# Redesigning a minibinder against a tick lipocalin

The target was a lipocalin from ticks of the subfamily Rhipicephalinae.

Target sequence: MRAGAVFLIFGLFADVYGASLEDLIEALNTTQTIWLYNQSYQDSPDAPNRTCVSWHLRNIDKSLYTFDNDYKDGREYYTDYNTNATLSETKNNAEMNVTYIREAQSPTSVLYKLNKWDSNDKCFVLTFSNGVSGNVNCELHVWQDKLNDDHTSCDKVYQDLCKEKGREVFSAHDCM

Starting binder: NEAEVDRQLAQLRAELERLQARVAGGQASDEELAQVQEALKEVFQQLGQLDKSPEQRAEAAQLYEEAKQLRGEIDQQMQ

Predicted starting complex, target first:
């Protein structure tokens, strides 16, 4: 029971937390800045050490989200203009496949699953595989006008799925 | 409402132009550059929380680009 119960509990959290394509479109369809508030993983040594990551809407429809990806690497600011994400739904779970194109690097794609959208807290939780079976990386995103509010429902989903805190990617002092 | 956002965008345009003028010519001290840097954060903050109509997006996007250019100019002068 203990080992089996732990596995079953983990499987239930992974199965329970999902959202529709309509939820994903609603989460992304804002002219507010969307901030990466928290992430559960460390960037690789060969990738930018990103902080103050934000998304800025260019265009969105039922299948495509185009945005500018702003971030800091050290003290320098960068913008990846016109970053494309294809939006889809697999087994009633919304997915977003983002292709990041950065100077002097090969393009990388991340397939995100939307696990939570809270339209009151204006926060959402994305997950993607970290290459280890049964493990995911989490990102918690918040619309700018809600940054200083509590995000209790998104925090709960984030903690249930990705127990580790990760690294600090947002602070009001540094990013605002 | 849309009229309030128009007024806020006009205020942000005017503020950004004032900040640009303080940095222009390369004569600002490090202290003044730091003051402009702090004021520029407020411009980014206000722009980022507005719910903009489609008609307002072009002006907001231009303000974002100009604010980012000024931020880069300040960073270069302080290095």
């Amino acid at each position: 029971m203990r080992a089996g119960a732990v596995f079953l509990i983990f499987g239930l959290f992974a199965d329970v937390y999902g959202a529709s394509l309509e939820d994903l479109i609603e989460a992304l369809n804002t002219t507010q800045t969307i901030w990466l508030y928290n992430q559960s993983y460390q960037d690789s040594p060969d990738a930018p050490n990103r902080t103050c990551v934000s998304w800025h809407l260019r265009n969105i429809d039922k299948s495509l989200y185009t945005f500018d990806n702003d971030y800091k690497d050290g003290r320098e600011y960068y913008t990846d203009y016109n970053t494309n994400a294809t939006l889809s739904e697999t087994k009633n779970n919304a997915e977003m496949n983002v292709t990041y194109i950065r100077e002097a690097q090969s393009p990388t794609s991340v397939l995100y699953k939307l696990n939570k959208w809270d339209s009151n807290d204006k926060c959402f939780v994305l997950t993607f595989s970290n290459g280890v079976s049964g493990n995911v990386n989490c990102e918690l995103h918040v619309w700018q006008d809600k940054l200083n509010d509590d995000h209790t429902s998104c925090d709960k989903v984030y903690q249930d799925l990705c127990k580790e805190k990760g690294r600090e990617v947002f602070s009001a002092h540094d990013c605002m | 409402n849309e009229a309030e956002v128009d007024r806020q965008l006009a205020q942000l345009r005017a503020e950004l132009e004032r900040l640009q003028a303080r940095v222009a010519g390369g004569q600002a001290s490090d202290e003044e550059l730091a003051q402009v840097q702090e004021a520029l954060k407020e411009v980014f903050q206000q722009l980022g929380q507005l719910d903009k109509s489609p008609e307002q997006r072009a002006e907001a996007a231009q303000l974002y680009e100009e604010a980012k250019q000024l931020r880069g100019e300040i960073d270069q002068q302080m290095q």

Every structure and every shift in binding described here was computed, and none was checked by experiment.

## Trial 1: D51H

D51H left the binder a much weaker one in the prediction. Asp51, in the binder's loop between helices 2 and 3, had hydrogen-bonded to the target's Gln32 while lying near the like-charged Asp145. Histidine removed that charge, but the variant could not be placed reliably on the target. The small carboxylate may have been worth more as a hydrogen-bond partner than it cost in repulsion.

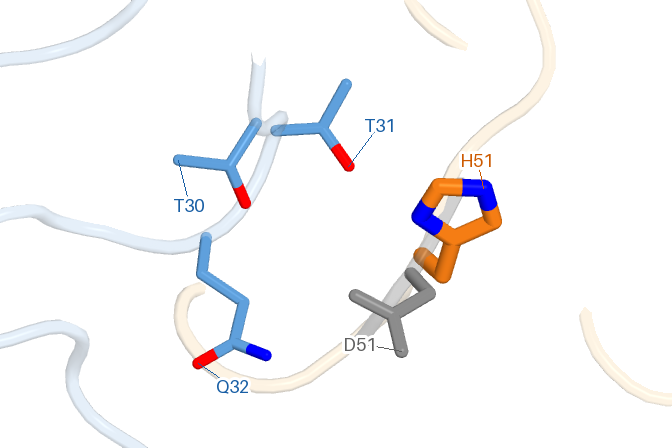
D51H beside target Thr30, Thr31 and Gln32, with the old side chain in gray, the new one in orange and target residues in blue. In every panel, a dashed line is a polar contact in that particular model; only those that persist from model to model count as bonds in the text.

## Trial 2: D75L

The D75L change seemed to hurt predicted binding badly. Asp75, on the binder's helix 3, only grazed the target's Tyr77. Leucine can sit well against an aromatic ring, yet no convincing complex emerged. So faint a contact did not explain so large a loss.

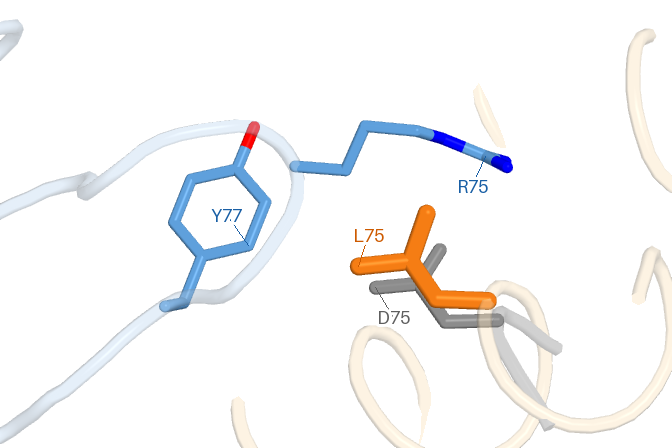
D75L with target Arg75 and Tyr77.

## Trial 3: F44I and Y64F

The computed effect of F44I with Y64F was strongly negative. Phe44, on the binder's helix 2, hardly reached the target's Gln144, while Tyr64, on helix 3, rested against the target's His56. The variant had no well-defined binding mode. Phenylalanine kept the ring but lacked the hydroxyl, and isoleucine might have disturbed the binder's own packing, so either could have been responsible.

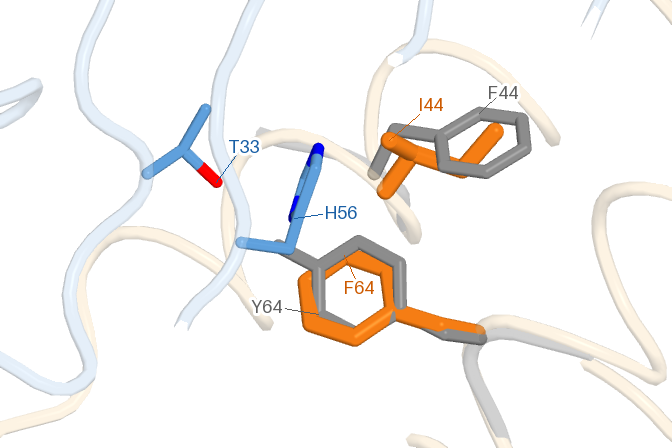
Y64F and F44I, superimposed on the earlier design's pose, with target Thr33 and His56.

## Trial 4: L50A and R71K

In the model, the L50A and R71K variant looked like a far worse binder than the incumbent. The binder's Leu50, in the loop, had hydrogen-bonded through its backbone to target Thr31, and Arg71, on helix 3, had lain against target Tyr77. The new complex was too uncertain to interpret. Alanine may have supported the loop less well, or lysine may have been a poor substitute for a flat guanidinium beside a ring.

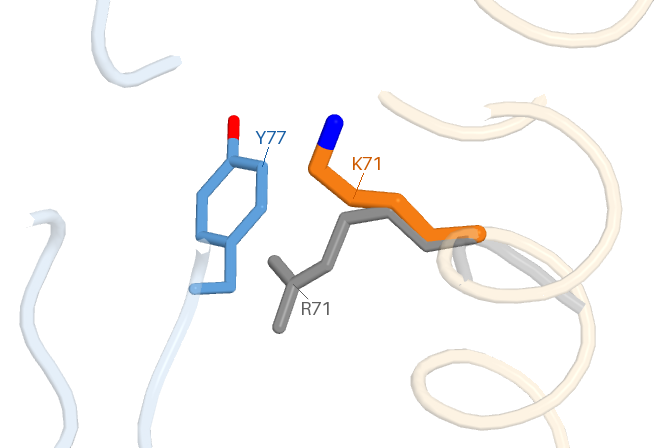
R71K, superimposed on the earlier design's pose, with target Tyr77.

## Trial 5: F44Q and K52Q

The variant carrying F44Q and K52Q was predicted to be a much weaker binder than the incumbent. The binder's Phe44 was marginal to the interface, whereas Lys52, in the loop, nestled against target Thr31 and hydrogen-bonded with it, with the backbones of both residues involved. No dependable arrangement was found for the variant, and this trial could not separate the loss of an aromatic ring from the loss of a charge.

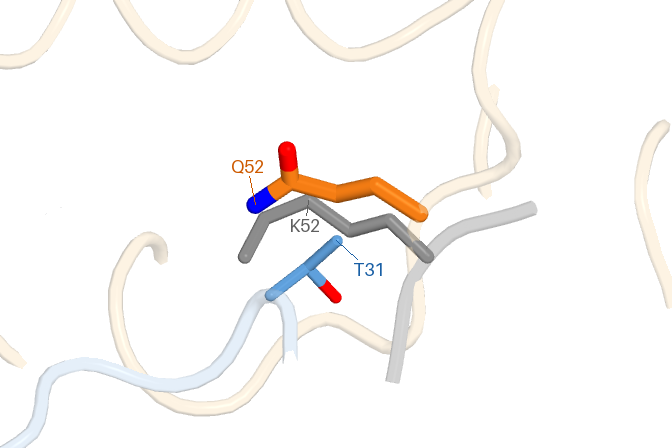
K52Q with target Thr31.

## Trial 6: E65K

Predicted binding worsened sharply with E65K. Glu65, on the binder's helix 3, leaned on and hydrogen-bonded to the target's Tyr81, although it sat close to the target's acidic Asp68. On charge alone lysine should have suited that neighbor, but the variant did not settle on the target. I would infer that the fit to Tyr81 mattered more than the repulsion.

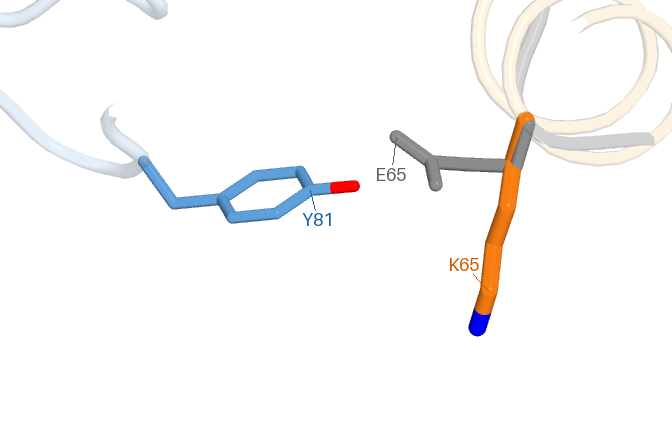
E65K, superimposed on the earlier design's pose, with target Tyr81.

## Trial 7: R57Q

R57Q left the binder a stronger one by the computation, and this variant became the incumbent. Arg57, on the binder's helix 3, had rested against the target's Thr31. Glutamine kept that contact and added a hydrogen bond to the backbone of the target's Leu57, while the binder's Leu50 lost its backbone bond to Thr31. The shorter, neutral amide may simply have fitted this spot better than a long, charged side chain.

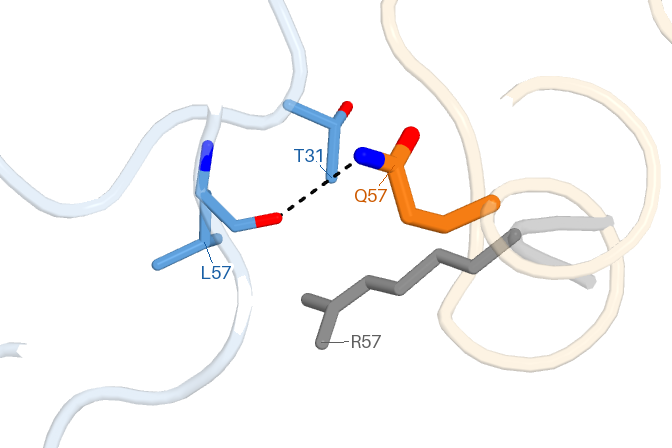
R57Q with target Thr31 and Leu57.

## Trial 8: L50V and Y64T

Together, L50V and Y64T seemed to hurt modelled binding severely. In the incumbent, the binder's Tyr64 lay against target His56 and hydrogen-bonded to both His56 and Asp70. Threonine made no lasting contact with the target. The binder's Val50 only brushed target Thr31 and Gln32, as Leu50 had, and its Asp51 was no longer close to target Asp145. Lost reach at position 64 was the likelier cause, though neither change was tried alone.

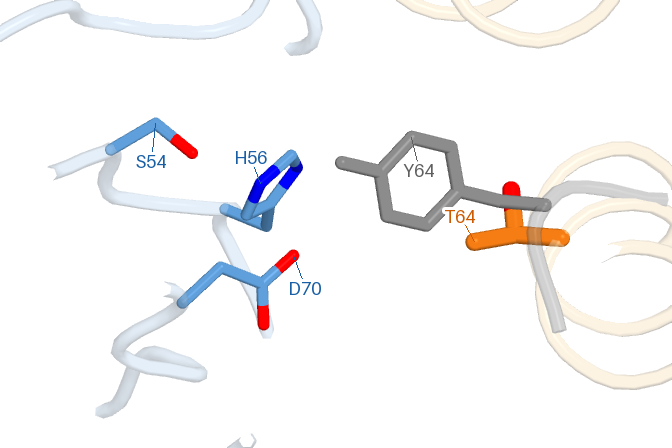
Y64T with target Ser54, His56 and Asp70.

## Trial 9: G48Y

The effect of G48Y on predicted binding was heavily negative. Gly48, on the binder's helix 2, formed a backbone-to-backbone hydrogen bond with the target's Thr33. With tyrosine there, the model gave no trustworthy complex. Such a bond brings the two main chains very close, which probably left no room for a large ring.

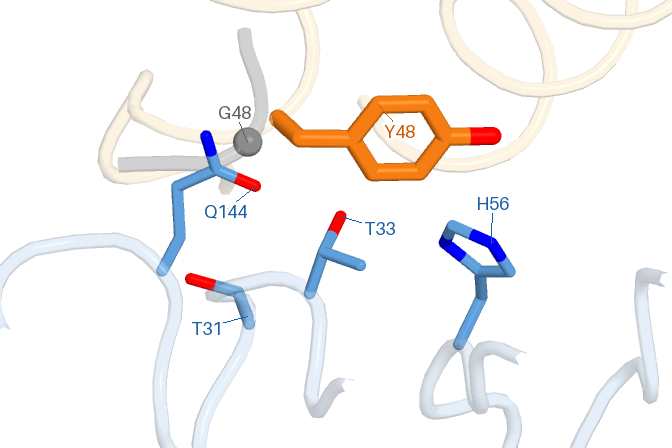
G48Y with target Thr31, Thr33, His56 and Gln144.

## Trial 10: E65D

The E65D variant looked, computationally, like a much worse binder than the incumbent. Shortening the binder's side chain by a methylene gained a salt bridge with target Arg58, but gave up the hydrogen bond and close contact with Tyr81 and stayed near the like-charged Asp68. Taken with E65K, this suggested that position 65 needed both glutamate's length and its carboxylate to engage Tyr81.

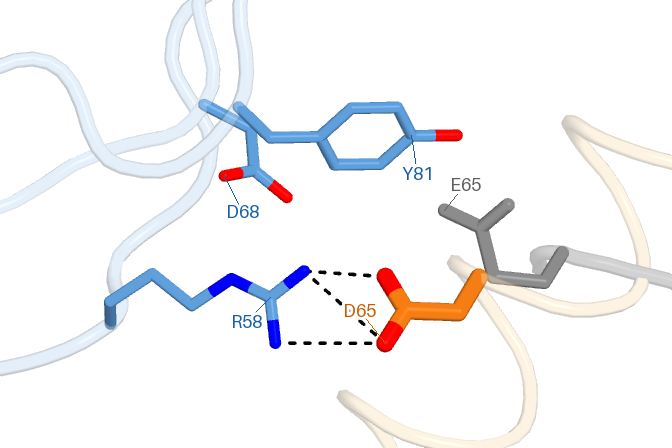
E65D with target Arg58, Asp68 and Tyr81.

## Trial 11: K41Y

The K41Y variant was expected to be a far weaker binder than the incumbent. Lys41, on the binder's helix 2, had lain against Met176, the last residue of the target sequence. Aromatic rings often pair well with methionine, but this variant found no credible placement. The site may have preferred lysine's flexibility or its charge.

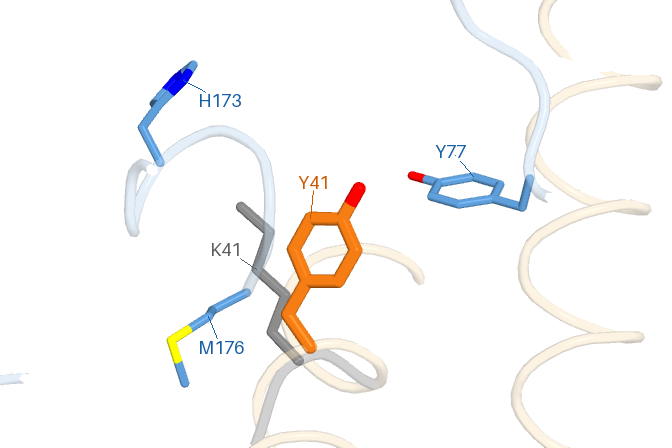
K41Y with target Tyr77, His173 and Met176.

## Trial 12: K52I and R71A

Computed binding with K52I and R71A worsened greatly. The binder's Lys52 had been tied to target Thr31, and its Arg71 had covered target Tyr77. The variant's position on the target was unresolved. Branching near the backbone could have strained the loop at position 52, and alanine was presumably too short to reach Tyr77, but the two effects could not be told apart.

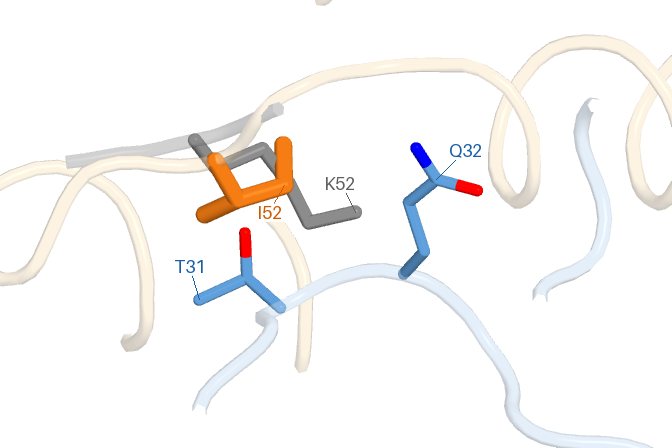
K52I, superimposed on the earlier design's pose, with target Thr31 and Gln32.

## Trial 13: K41T and G48W

K41T with G48W left a binder predicted to be much weaker. The changes replaced the lysine that met target Met176 and the glycine that bonded to the backbone of target Thr33, and no reliable complex resulted. Crowding by tryptophan would agree with G48Y, although the short threonine could also have contributed.

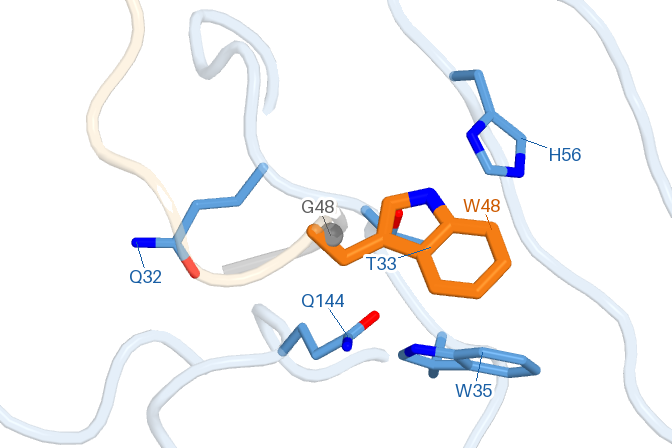
G48W, superimposed on the earlier design's pose, with target Gln32, Thr33, Trp35, His56 and Gln144.

## Trial 14: K41L

The K41L change seemed to hurt a great deal in the prediction. The binder's Leu41 still sat against target Met176, as lysine had, so the contacts did not account for the drop. Tyrosine, threonine and leucine all lacked lysine's positive charge and long, flexible chain, which hinted that one of those properties mattered here.

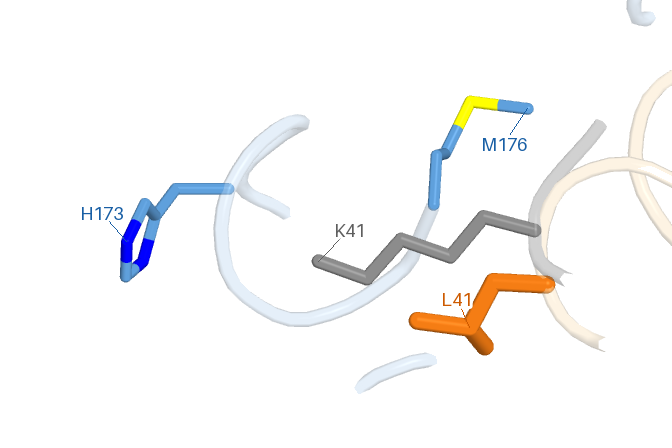
K41L with target His173 and Met176.

## Trial 15: K52Q

The predicted effect of K52Q alone was positive, and it joined R57Q in the incumbent. The binder's Gln52 stayed against target Thr31 and kept its own backbone hydrogen bond to it, but lost the bond lysine had made to the Thr31 backbone. The binder's Leu50 regained its backbone bond to Thr31, while its Gln57 let go of target Leu57. A neutral, unbranched side chain may have let the loop seat better.

The same change had fared badly alongside F44Q in trial 5. That cast suspicion on F44Q, although the earlier variant had also lacked R57Q.

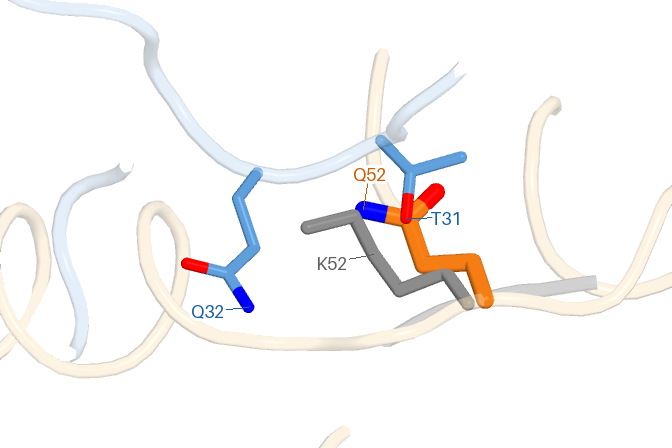
K52Q with target Thr31 and Gln32.

## Trial 16: Q49G and Y64R

The Q49G and Y64R variant looked like a better binder than the incumbent in the model, and both changes were carried forward. The binder's Arg64 preserved tyrosine's close contact and hydrogen bond with target His56, and turned the hydrogen bond with Asp70 into a salt bridge. On helix 2, the binder's Gln49 had only skimmed target Gln32, Gln144 and Asp145, and glycine still skimmed the two glutamines.

Arginine offered reach, a flat face and a charge complementary to Asp70, a combination that phenylalanine and threonine lacked. That made it the more obvious source of the gain, but no variant isolated it from Q49G.

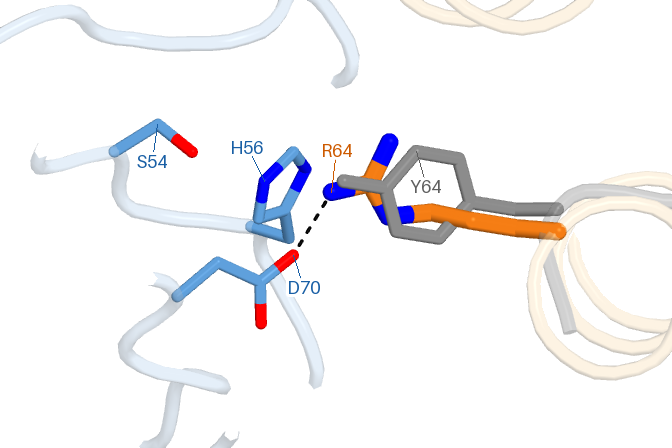
Y64R with target Ser54, His56 and Asp70.

## Trial 17: D51P

The D51P variant was computed to be a weaker binder than the incumbent, and was not kept. The binder's Asp51 had hydrogen-bonded to target Gln32, whereas proline made only glancing contact with Thr31. Proline has no polar side chain to offer and also constrains a loop. As with D51H, the result pointed to the value of aspartate's bond to Gln32.

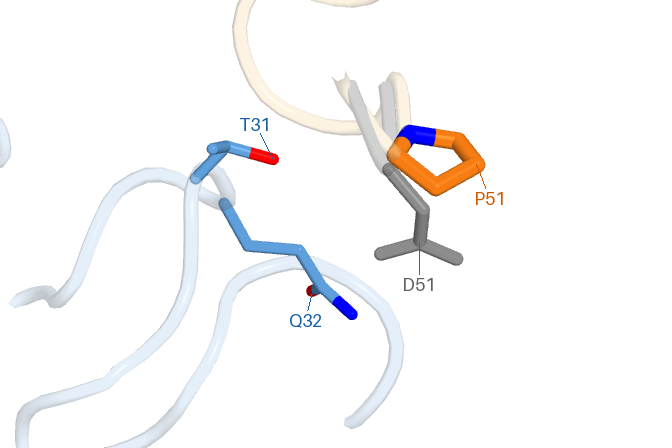
D51P with target Thr31 and Gln32.

## The final design

The best design came from trial 16 and carried Q49G, K52Q, R57Q and Y64R. It was predicted to bind far better than the starting design, with a confidently modelled interface.

Final binder: NEAEVDRQLAQLRAELERLQARVAGGQASDEELAQVQEALKEVFQQLGGLDQSPEQQAEAAQLREEAKQLRGEIDQQMQ

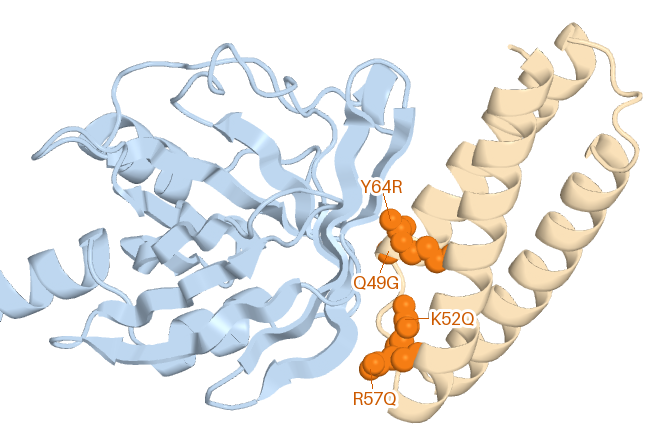
The whole final complex, with the target in pale blue, the binder in pale orange and the side chains that differ from the start as orange spheres.

## What this target wants from a binder

Along the target's Thr31 to Thr33 loop, the predictions favored a close approach held largely by backbone hydrogen bonds from binder positions 48, 50 and 52. They preferred glycine at 48, aspartate at 51 for target Gln32, and neutral glutamines at 52 and 57 against target Thr31. On the binder's helix 2, Gln45 met target Gln144 and Met176 but was never varied, and lysine at 41, also against Met176, outperformed every replacement.

Facing the target's strands, the favored design used long polar side chains from helix 3. Arg64 engaged target His56 and Asp70, having arrived together with Gly49. Glu65 met target Tyr81, and Arg71 lay against target Tyr77. The binder's Lys68, also never varied, paired with target Asp70 and Thr79.

The predictions argued against bulk at binder position 48, histidine or proline at 51, a shorter or positively charged residue at 65, and hydrophobic replacements at 41 or 75. Changes at 44, 50 and 71 appeared only in unfavorable pairs, so the case for keeping those residues was less certain. At both 51 and 65, the models preferred an acid that kept its hydrogen bond to a substitution that removed a nearby repulsion.